Engineer: The target is MutS domain I protein from Prevotella, with this sequence: MSIKEIVEAEKSNTSKIYLYREGLFFRAYEVSAFALCSFVHPFKVIKRQLKVLNGEEVAYVGFPASSEEKYLSGRNIIESDDAHKVIGLADPIDLNAFAEWKQGVELKESAPASCSVPEVMGHCEGNGVLEKLRAFNLANSTPMQCMMFIAQLQEILKGLK

The starting design is a 73-residue minibinder: DNLLNAPFSPKDRRIMRAFNREVLAGVDEAEEQGSLEFAMDFAELVIIKLGKNLKEMTKDNPLQSMVLQMILQ

This is the structural model for those sequences.
Amino acid sequence: MSIKEIVEAEKSNTSKIYLYREGLFFRAYEVSAFALCSFVHPFKVIKRQLKVLNGEEVAYVGFPASSEEKYLSGRNIIESDDAHKVIGLADPIDLNAFAEWKQGVELKESAPASCSVPEVMGHCEGNGVLEKLRAFNLANSTPMQCMMFIAQLQEILKGLK
Amino acid sequence: DNLLNAPFSPKDRRIMRAFNREVLAGVDEAEEQGSLEFAMDFAELVIIKLGKNLKEMTKDNPLQSMVLQMILQ
Repeated sequence: MSIKEIVEAEKSNTSKIYLYREGLFFRAYEVSAFALCSFVHPFKVIKRQLKVLNGEEVAYVGFPASSEEKYLSGRNIIESDDAHKVIGLADPIDLNAFAEWKQGVELKESAPASCSVPEVMGHCEGNGVLEKLRAFNLANSTPMQCMMFIAQLQEILKGLK
Repeated sequence: DNLLNAPFSPKDRRIMRAFNREVLAGVDEAEEQGSLEFAMDFAELVIIKLGKNLKEMTKDNPLQSMVLQMILQ
């Protein structure tokens, strides 16, 4: 489904969480994003203006697809395939609360093509493991190098828990 | 030069290049999230998928398979 179709469908959503597979992540939009944050886990919400929607603001969240069991265990999964999942909720979603929630989310700046300042970043928590993931060149590695990288990642993760 | 250090086949290298692109896109998203929990969950995903790929790609190389088994226990 396109983002236009997803956002349009969310306008009539009162009782479900719609999740869509996008790359390595599942994502939820709008009312579904609000419900996911409210009933499942307080994910960081991103709000952007989308050109394909004539500048309409869209709020969304996501999580790594491998975390499905962690977040969805015990939930009422009505539909499930590789591309999408639908979770049913026992109570209707408070759409006034959704509107207030969305208004409070800070608008994320557009793609940096219009901004010339390099993002030389203060790292947030977890940037160490993400820097390792970015730096290791899977495309030009050997099987043995990849195995050592797994061991390195496992060790880093043990130290963070 | 030896069996343990044998490279990926050309077919397997193409798979790894596609996976690398997915990992880099996922790193960008995890950085945007900015939470330690999210970053750790993503790293676990990479370990799982990389391990799964390596298991298939090394199945006919007994030394590489043995080392992988020891690491993944």

How does it sit on the target?

Analyst: The complexes are modelled and the binding outcomes predicted from them, so neither is measured. Binder helix 1 lies along target Leu130, Leu133 and Leu138, with salt bridges to Arg27, Lys108 and Arg134. Helix 2 covers target Leu24, Phe25 and Pro64, pairs with Lys70, and meets the helix bearing Ile150 and Leu157. Helix 3 and the binder's opening loop rest around target Pro143, Met144 and Met147.

Engineer: In short, what is the expected effect of the substitution F38Y, in binder helix 2?

Analyst: Essentially no effect on binding is expected. Binder Phe38 rests against target Phe25, Phe63 and Pro64. Tyrosine keeps those contacts and adds a hydrogen bond to the backbone of target Gly62, without a clear benefit in this trial. The starting design remains the running best.

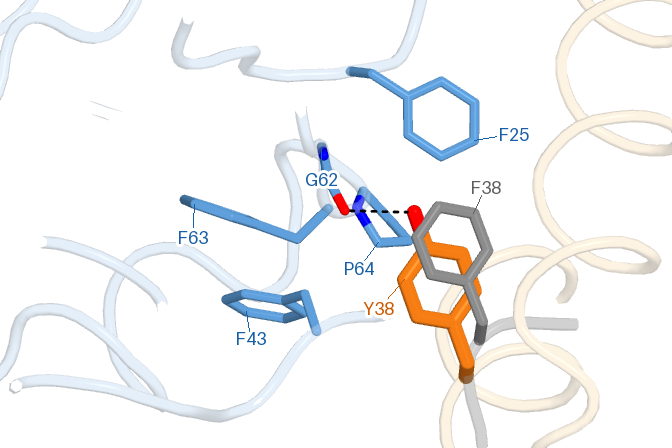
F38Y beside target Phe25, Gly62, Phe63 and Pro64, with the old side chain gray, the new one orange and target residues blue. In every panel, a dashed line is a polar contact in that particular model; the text follows the consensus of the predictions, so the two can differ.

Engineer: Would a variant with R17E, in helix 1, lose grip on the target?

Analyst: No, its predicted grip stays about the same. Either side chain touches target Ala139, and binder Asn20 gains a hydrogen bond to the backbone of target Leu138. Charge seems to matter little at position 17, and the arginine stays.

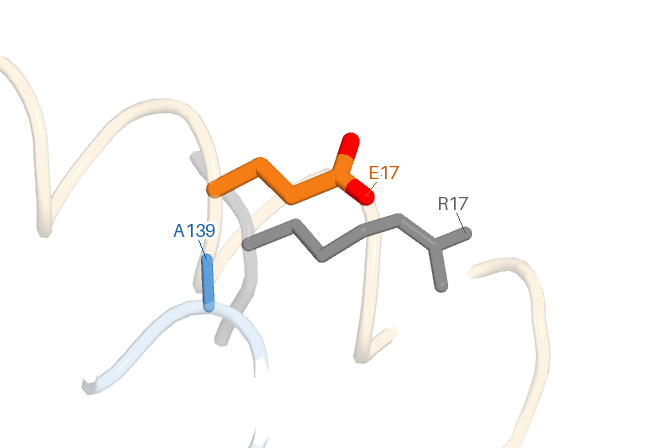
R17E beside target Ala139.

Engineer: Does K49E, in helix 2, favour binding or disfavour it?

Analyst: It is predicted to favour it. Binder Lys49 lies against target Leu24, with its positive charge close to target Arg21. Glutamate only grazes those residues, so the gain probably comes from relieving repulsion. K49E joins the running best.

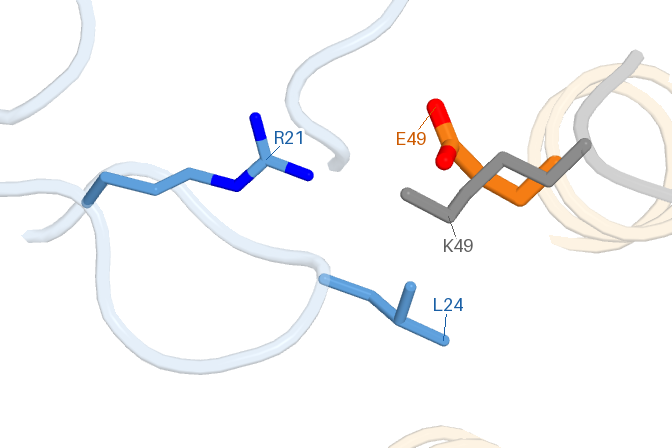
K49E near target Arg21 and Leu24.

Engineer: Which direction does affinity move with E32L in helix 1 and E37I in helix 2?

Analyst: Sharply downward, in the prediction. Binder Glu32 forms a salt bridge with target Lys108 and a backbone hydrogen bond to target Lys44, while binder Glu37 pairs with target Lys70. The variant cannot be placed reliably on the target. Losing both charge pairs is a plausible cause, but neither substitution can be singled out, and both are dropped.

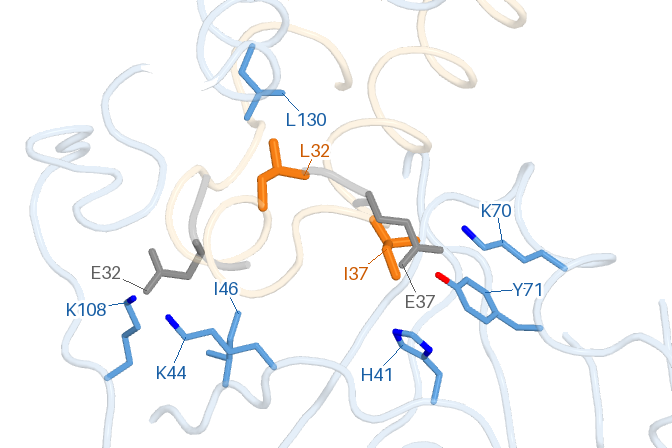
E32L and E37I laid onto the earlier design's pose, near target Lys44, Lys70 and Lys108.

Engineer: What should L72V, in helix 3, do to binding?

Analyst: It is expected to make little difference. Binder Leu72 touches target Ile150, whereas the shorter valine finds no lasting contact, and binder Ile71 loses its backbone hydrogen bond to target Gln154. These contacts near the binder's end appear dispensable. The running best is unchanged.

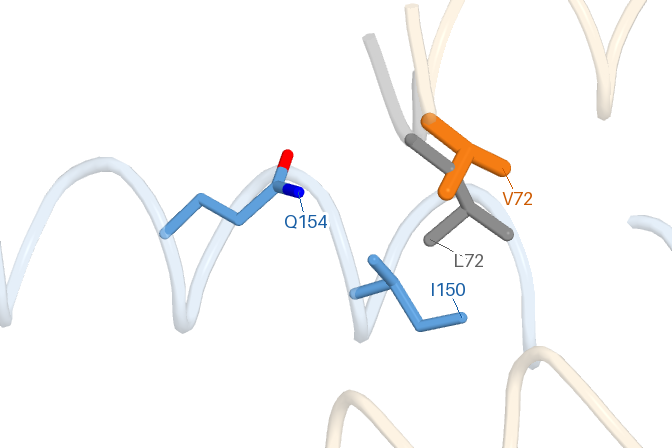
L72V near target Ile150 and Gln154.

Engineer: Would N20D, in helix 1, loosen the binder's grip?

Analyst: No, the modelled grip holds about level. Asparagine and aspartate have similar shapes, and both sit against target Leu138 and Ala139. The added charge finds no partner, and the binder keeps Asn20.

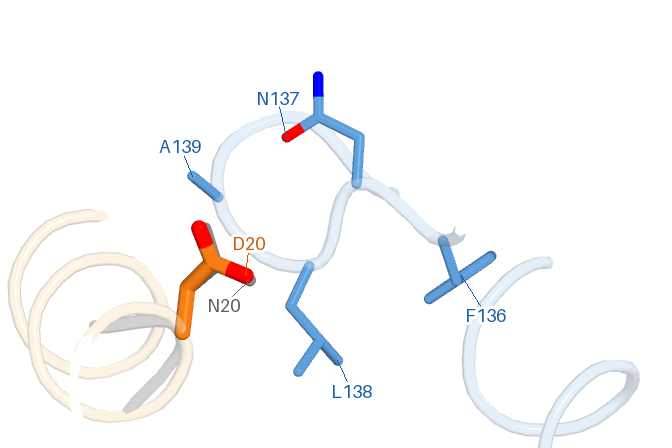
N20D beside target Leu138 and Ala139.

Engineer: Do V27P and E32W together, both in helix 1, favour binding or disfavour it?

Analyst: They are predicted to disfavour it strongly. Binder Val27 nestles against target Leu130, Leu133 and Arg134, and binder Glu32 pairs with target Lys108. No dependable binding arrangement emerges for the variant. Proline tends to disrupt helices, and tryptophan replaces a charge with bulk, so either could be responsible. Neither is kept.

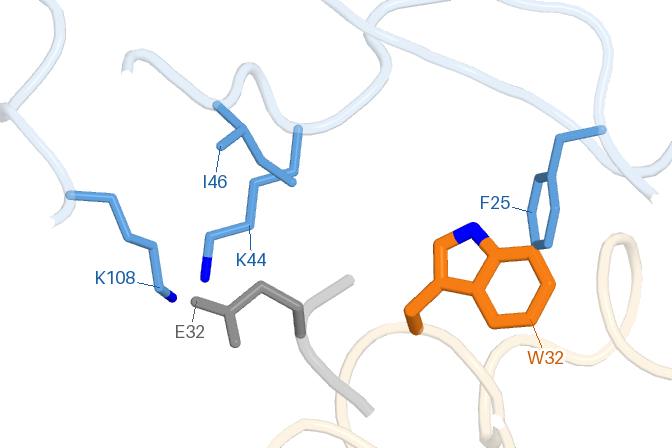
E32W laid onto the earlier design's pose, near target Lys44, Ile46 and Lys108.

Engineer: Which way does affinity move with F38Y, now that the binder carries Glu49?

Analyst: Upward, according to the prediction. The ring keeps its contacts with target Phe25, Gly62, Phe63 and Pro64, and tyrosine also reaches Phe43 and hydrogen bonds to the Gly62 backbone. A hydroxyl plausibly suits this meeting of nonpolar side chains and polar backbone. However, the same bond brings no clear gain in the starting design, and the contacts do not fully explain the difference. F38Y joins K49E in the running best.

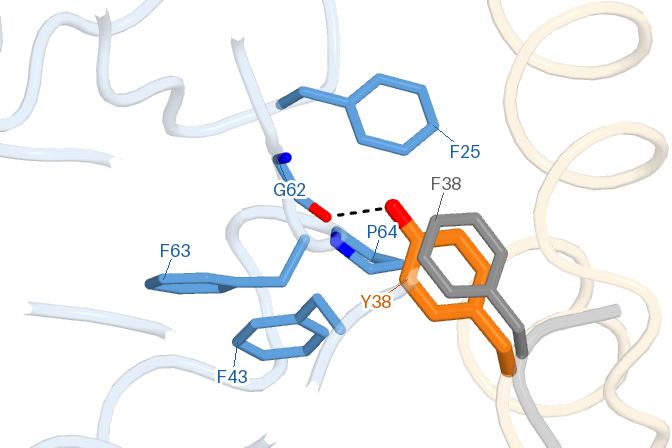
F38Y among target Phe25, Phe43, Gly62, Phe63 and Pro64.

Engineer: What is the expected effect of I71V, in helix 3?

Analyst: Binding is expected to stay much the same. Valine gives up isoleucine's contact with target Met147 but retains Ile150, Ala151 and the backbone hydrogen bond to Gln154. Binder Leu54 also parts from target Met147. A little less packing seems tolerable here, but the substitution is not carried forward.

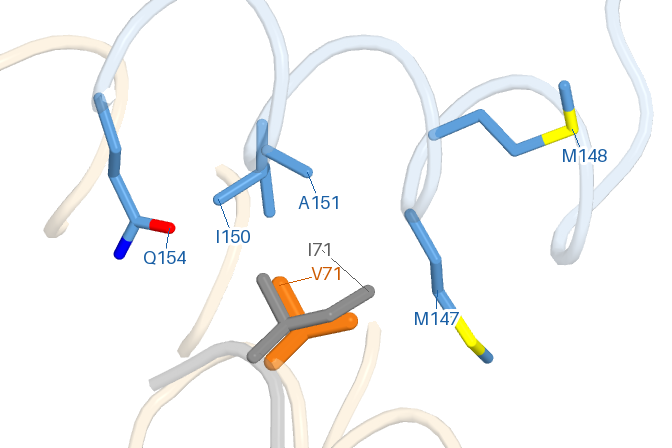
I71V near target Met147, Ile150, Ala151 and Gln154.

Engineer: If L68K were made in the same helix, would the binder lose grip?

Analyst: No, its computed grip is about unchanged. Binder Leu68 touches target Met147, while lysine has no stable partner. Binder Gln64 also loses its contacts, but binder Leu4 gains some at target Pro143, Met144 and Met147, which may compensate. The running best keeps Leu68.

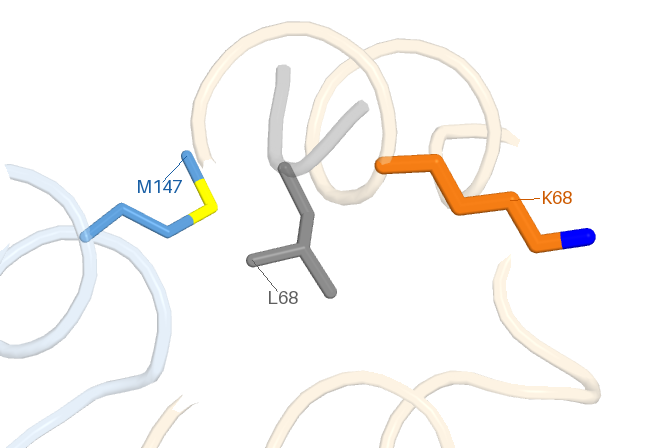
L68K near target Met147.

Engineer: Is binding favoured or disfavoured by M40F in helix 2 together with L68F?

Analyst: Disfavoured, the prediction says. Binder Met40 lies against target Leu157, Leu160 and Lys161, and phenylalanine trades Lys161 for Val129. Binder Phe68 still meets target Met147, but binder Gln64 loses that contact, and binder Ile71 loses target Ala151. Rigid rings may fit less well than the more flexible chains they replace, though the trial cannot separate the two. Both are dropped.

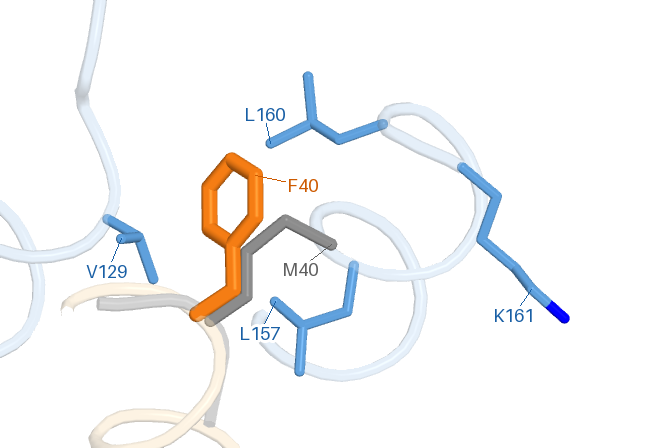
M40F among target Val129, Leu157, Leu160 and Lys161.

Engineer: Where does affinity go with E22Q, in helix 1?

Analyst: Predicted affinity stays roughly put. Binder Glu22 touches target Gly23 and Leu24, and glutamine keeps only Leu24. The glutamate has no salt bridge to lose, which may be why removing its charge matters so little. The running best stands.

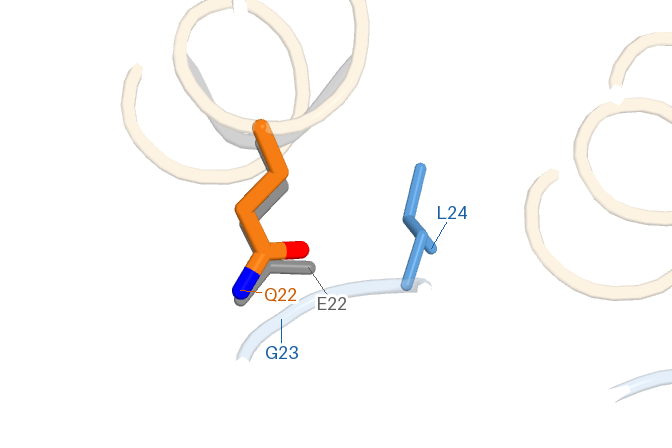
E22Q beside target Gly23 and Leu24.

Engineer: What effect should L24W, in binder helix 1, have?

Analyst: No real change in binding is expected. The binder's own Leu24 leans on target Arg134. Tryptophan keeps that contact, reaches target Asn137 and hydrogen bonds to the target backbone at Leu133, Arg134 and Phe136. The contacts do not explain why this brings no gain. The leucine stays.

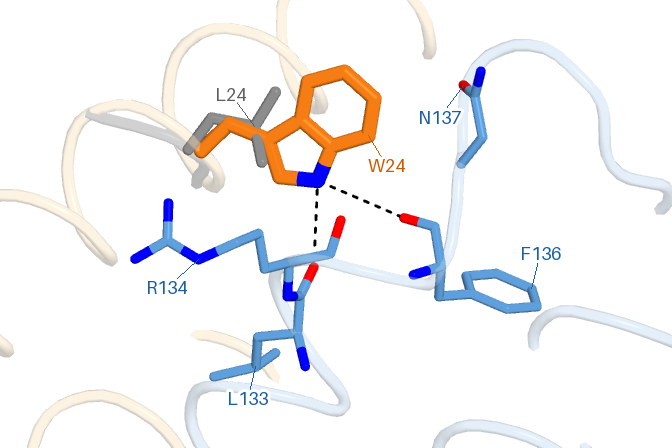
L24W beside target Leu133, Arg134, Phe136 and Asn137.

Engineer: Would a variant combining L50Y, in helix 2, with L68K lose grip?

Analyst: Yes, its grip is predicted to loosen. Binder Leu50 sits among target Leu138, Cys146 and Ile150. Tyrosine loses Leu138, as does binder Val23, and binder Lys68 again lacks a lasting contact. Since L68K alone is about neutral, suspicion falls on the tyrosine, which may be too large or polar for this hydrophobic patch. Neither is kept.

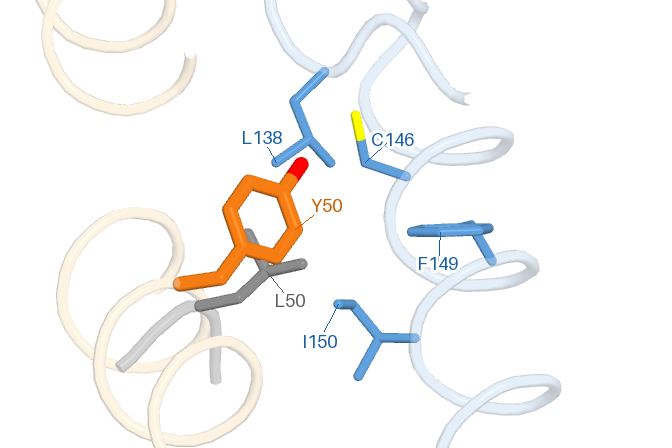
L50Y among target Leu138, Cys146, Phe149 and Ile150.

Engineer: Does E37S, in helix 2, favour binding or disfavour it?

Analyst: It disfavours it in the model. The salt bridge from binder Glu37 to target Lys70 becomes a hydrogen bond from a neutral serine. That suggests the charge itself matters, consistent with the result for E32L with E37I. The running best keeps Glu37.

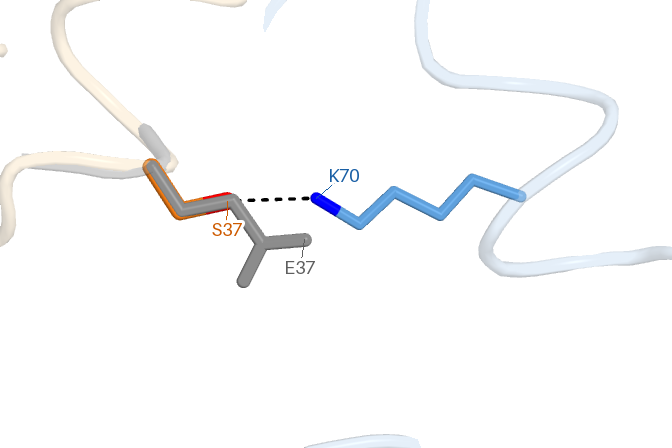
E37S beside target Lys70.

Engineer: Which direction does affinity take with L45A and L50I, both in helix 2?

Analyst: Predicted affinity moves upward. Binder Leu45 touches target Leu24, Pro64, Ala65 and Ser66; alanine gives up that packing and makes a backbone hydrogen bond to Ser66. Binder Ile50 keeps target Leu138 and Ile150 and exchanges Cys146 for Phe149. Binder Asp41 also gains contact with target Pro64 and a backbone hydrogen bond to Ser66. The smaller residue may let the helix settle, or isoleucine may fit its patch better, but the credit cannot be divided. Both enter the running best.

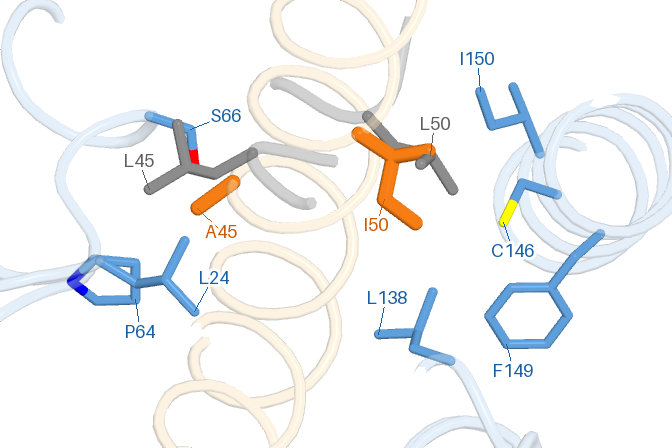
L45A and L50I with target Pro64, Ser66, Leu138, Phe149 and Ile150.

Engineer: What is the expected effect of K11R in helix 1 with A45S in helix 2?

Analyst: Binding is expected to remain about level. Neither lysine nor arginine at binder position 11 engages the target steadily. Binder Ser45 hydrogen bonds to target Ala65 and Ser66, where alanine bonds only to Ser66. The extra bonds may merely replace bonds to water. Neither substitution is carried forward.

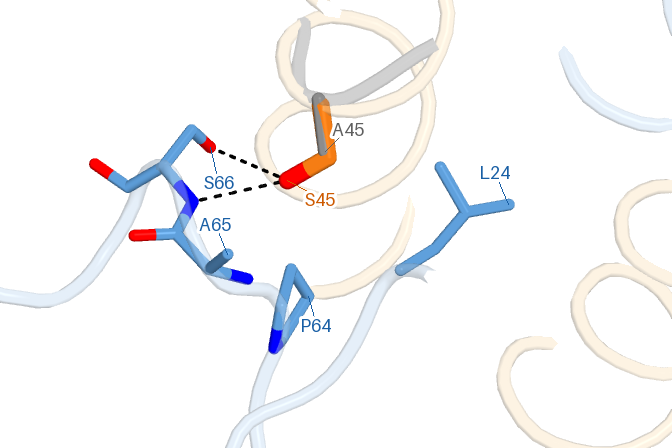
A45S near target Pro64, Ala65 and Ser66.

Engineer: Would E29D, in helix 1, cost the binder any grip?

Analyst: Yes, its predicted grip loosens greatly. Like Glu29, binder Asp29 touches target Phe25 and forms a salt bridge with Arg27. Elsewhere, binder Phe42 loses target Pro64 and binder Glu44 loses target Ser66. The shorter side chain might hold its bridge only by shifting the binder, though these modest changes do not account for so large a drop. Glu29 stays.

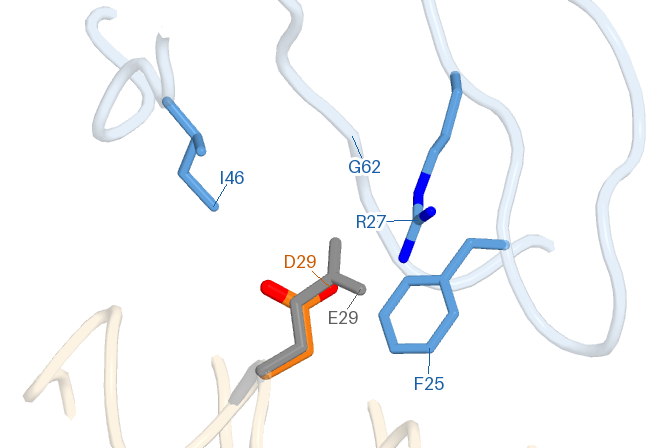
E29D beside target Phe25 and Arg27.

Engineer: Which design comes out best overall?

Analyst: The one carrying F38Y, L45A, K49E and L50I. It is predicted to bind far better than the start, with a confidently modelled interface.

Its sequence is: DNLLNAPFSPKDRRIMRAFNREVLAGVDEAEEQGSLEYAMDFAEAVIIEIGKNLKEMTKDNPLQSMVLQMILQ

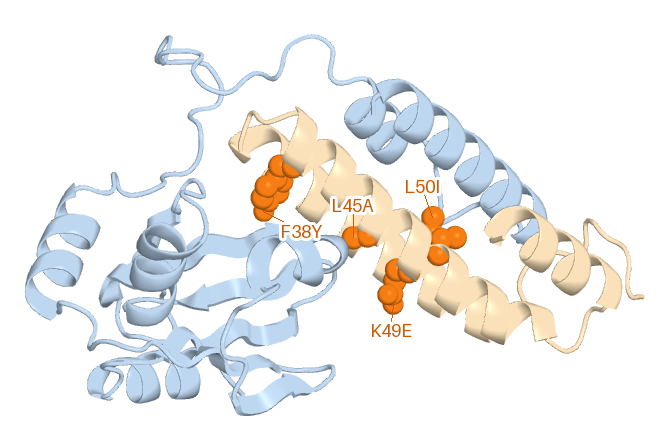
The whole final complex, with the target pale blue, the binder pale orange and the side chains that differ from the start as orange spheres.

Engineer: What does this target want from a binder?

Analyst: The predictions favour acidic side chains facing its basic ones. The clearest cases are binder Glu29 at target Arg27, where glutamate's length seems to matter, and binder Glu37 at target Lys70. Binder Asp28 and Glu31 also pair with target Arg134, and binder Glu32 with target Lys108. Near target Arg21, glutamate is preferred to lysine at binder position 49.

They also favour a hydrophobic centre, which includes binder Val27, Met40 and Phe42, with tyrosine at 38 reaching the target backbone, at least alongside Glu49. A small residue at 45 together with isoleucine at 50 does well. Binder positions 17, 20, 22, 24, 68, 71 and 72 tolerate the single substitutions tried, without gain.

The predictions argue against shortening binder Glu29, neutralising Glu37 and, probably, placing tyrosine at 50. On the evidence of paired substitutions only, they also discourage proline at 27, hydrophobic replacements for Glu32, and phenylalanines at both 40 and 68.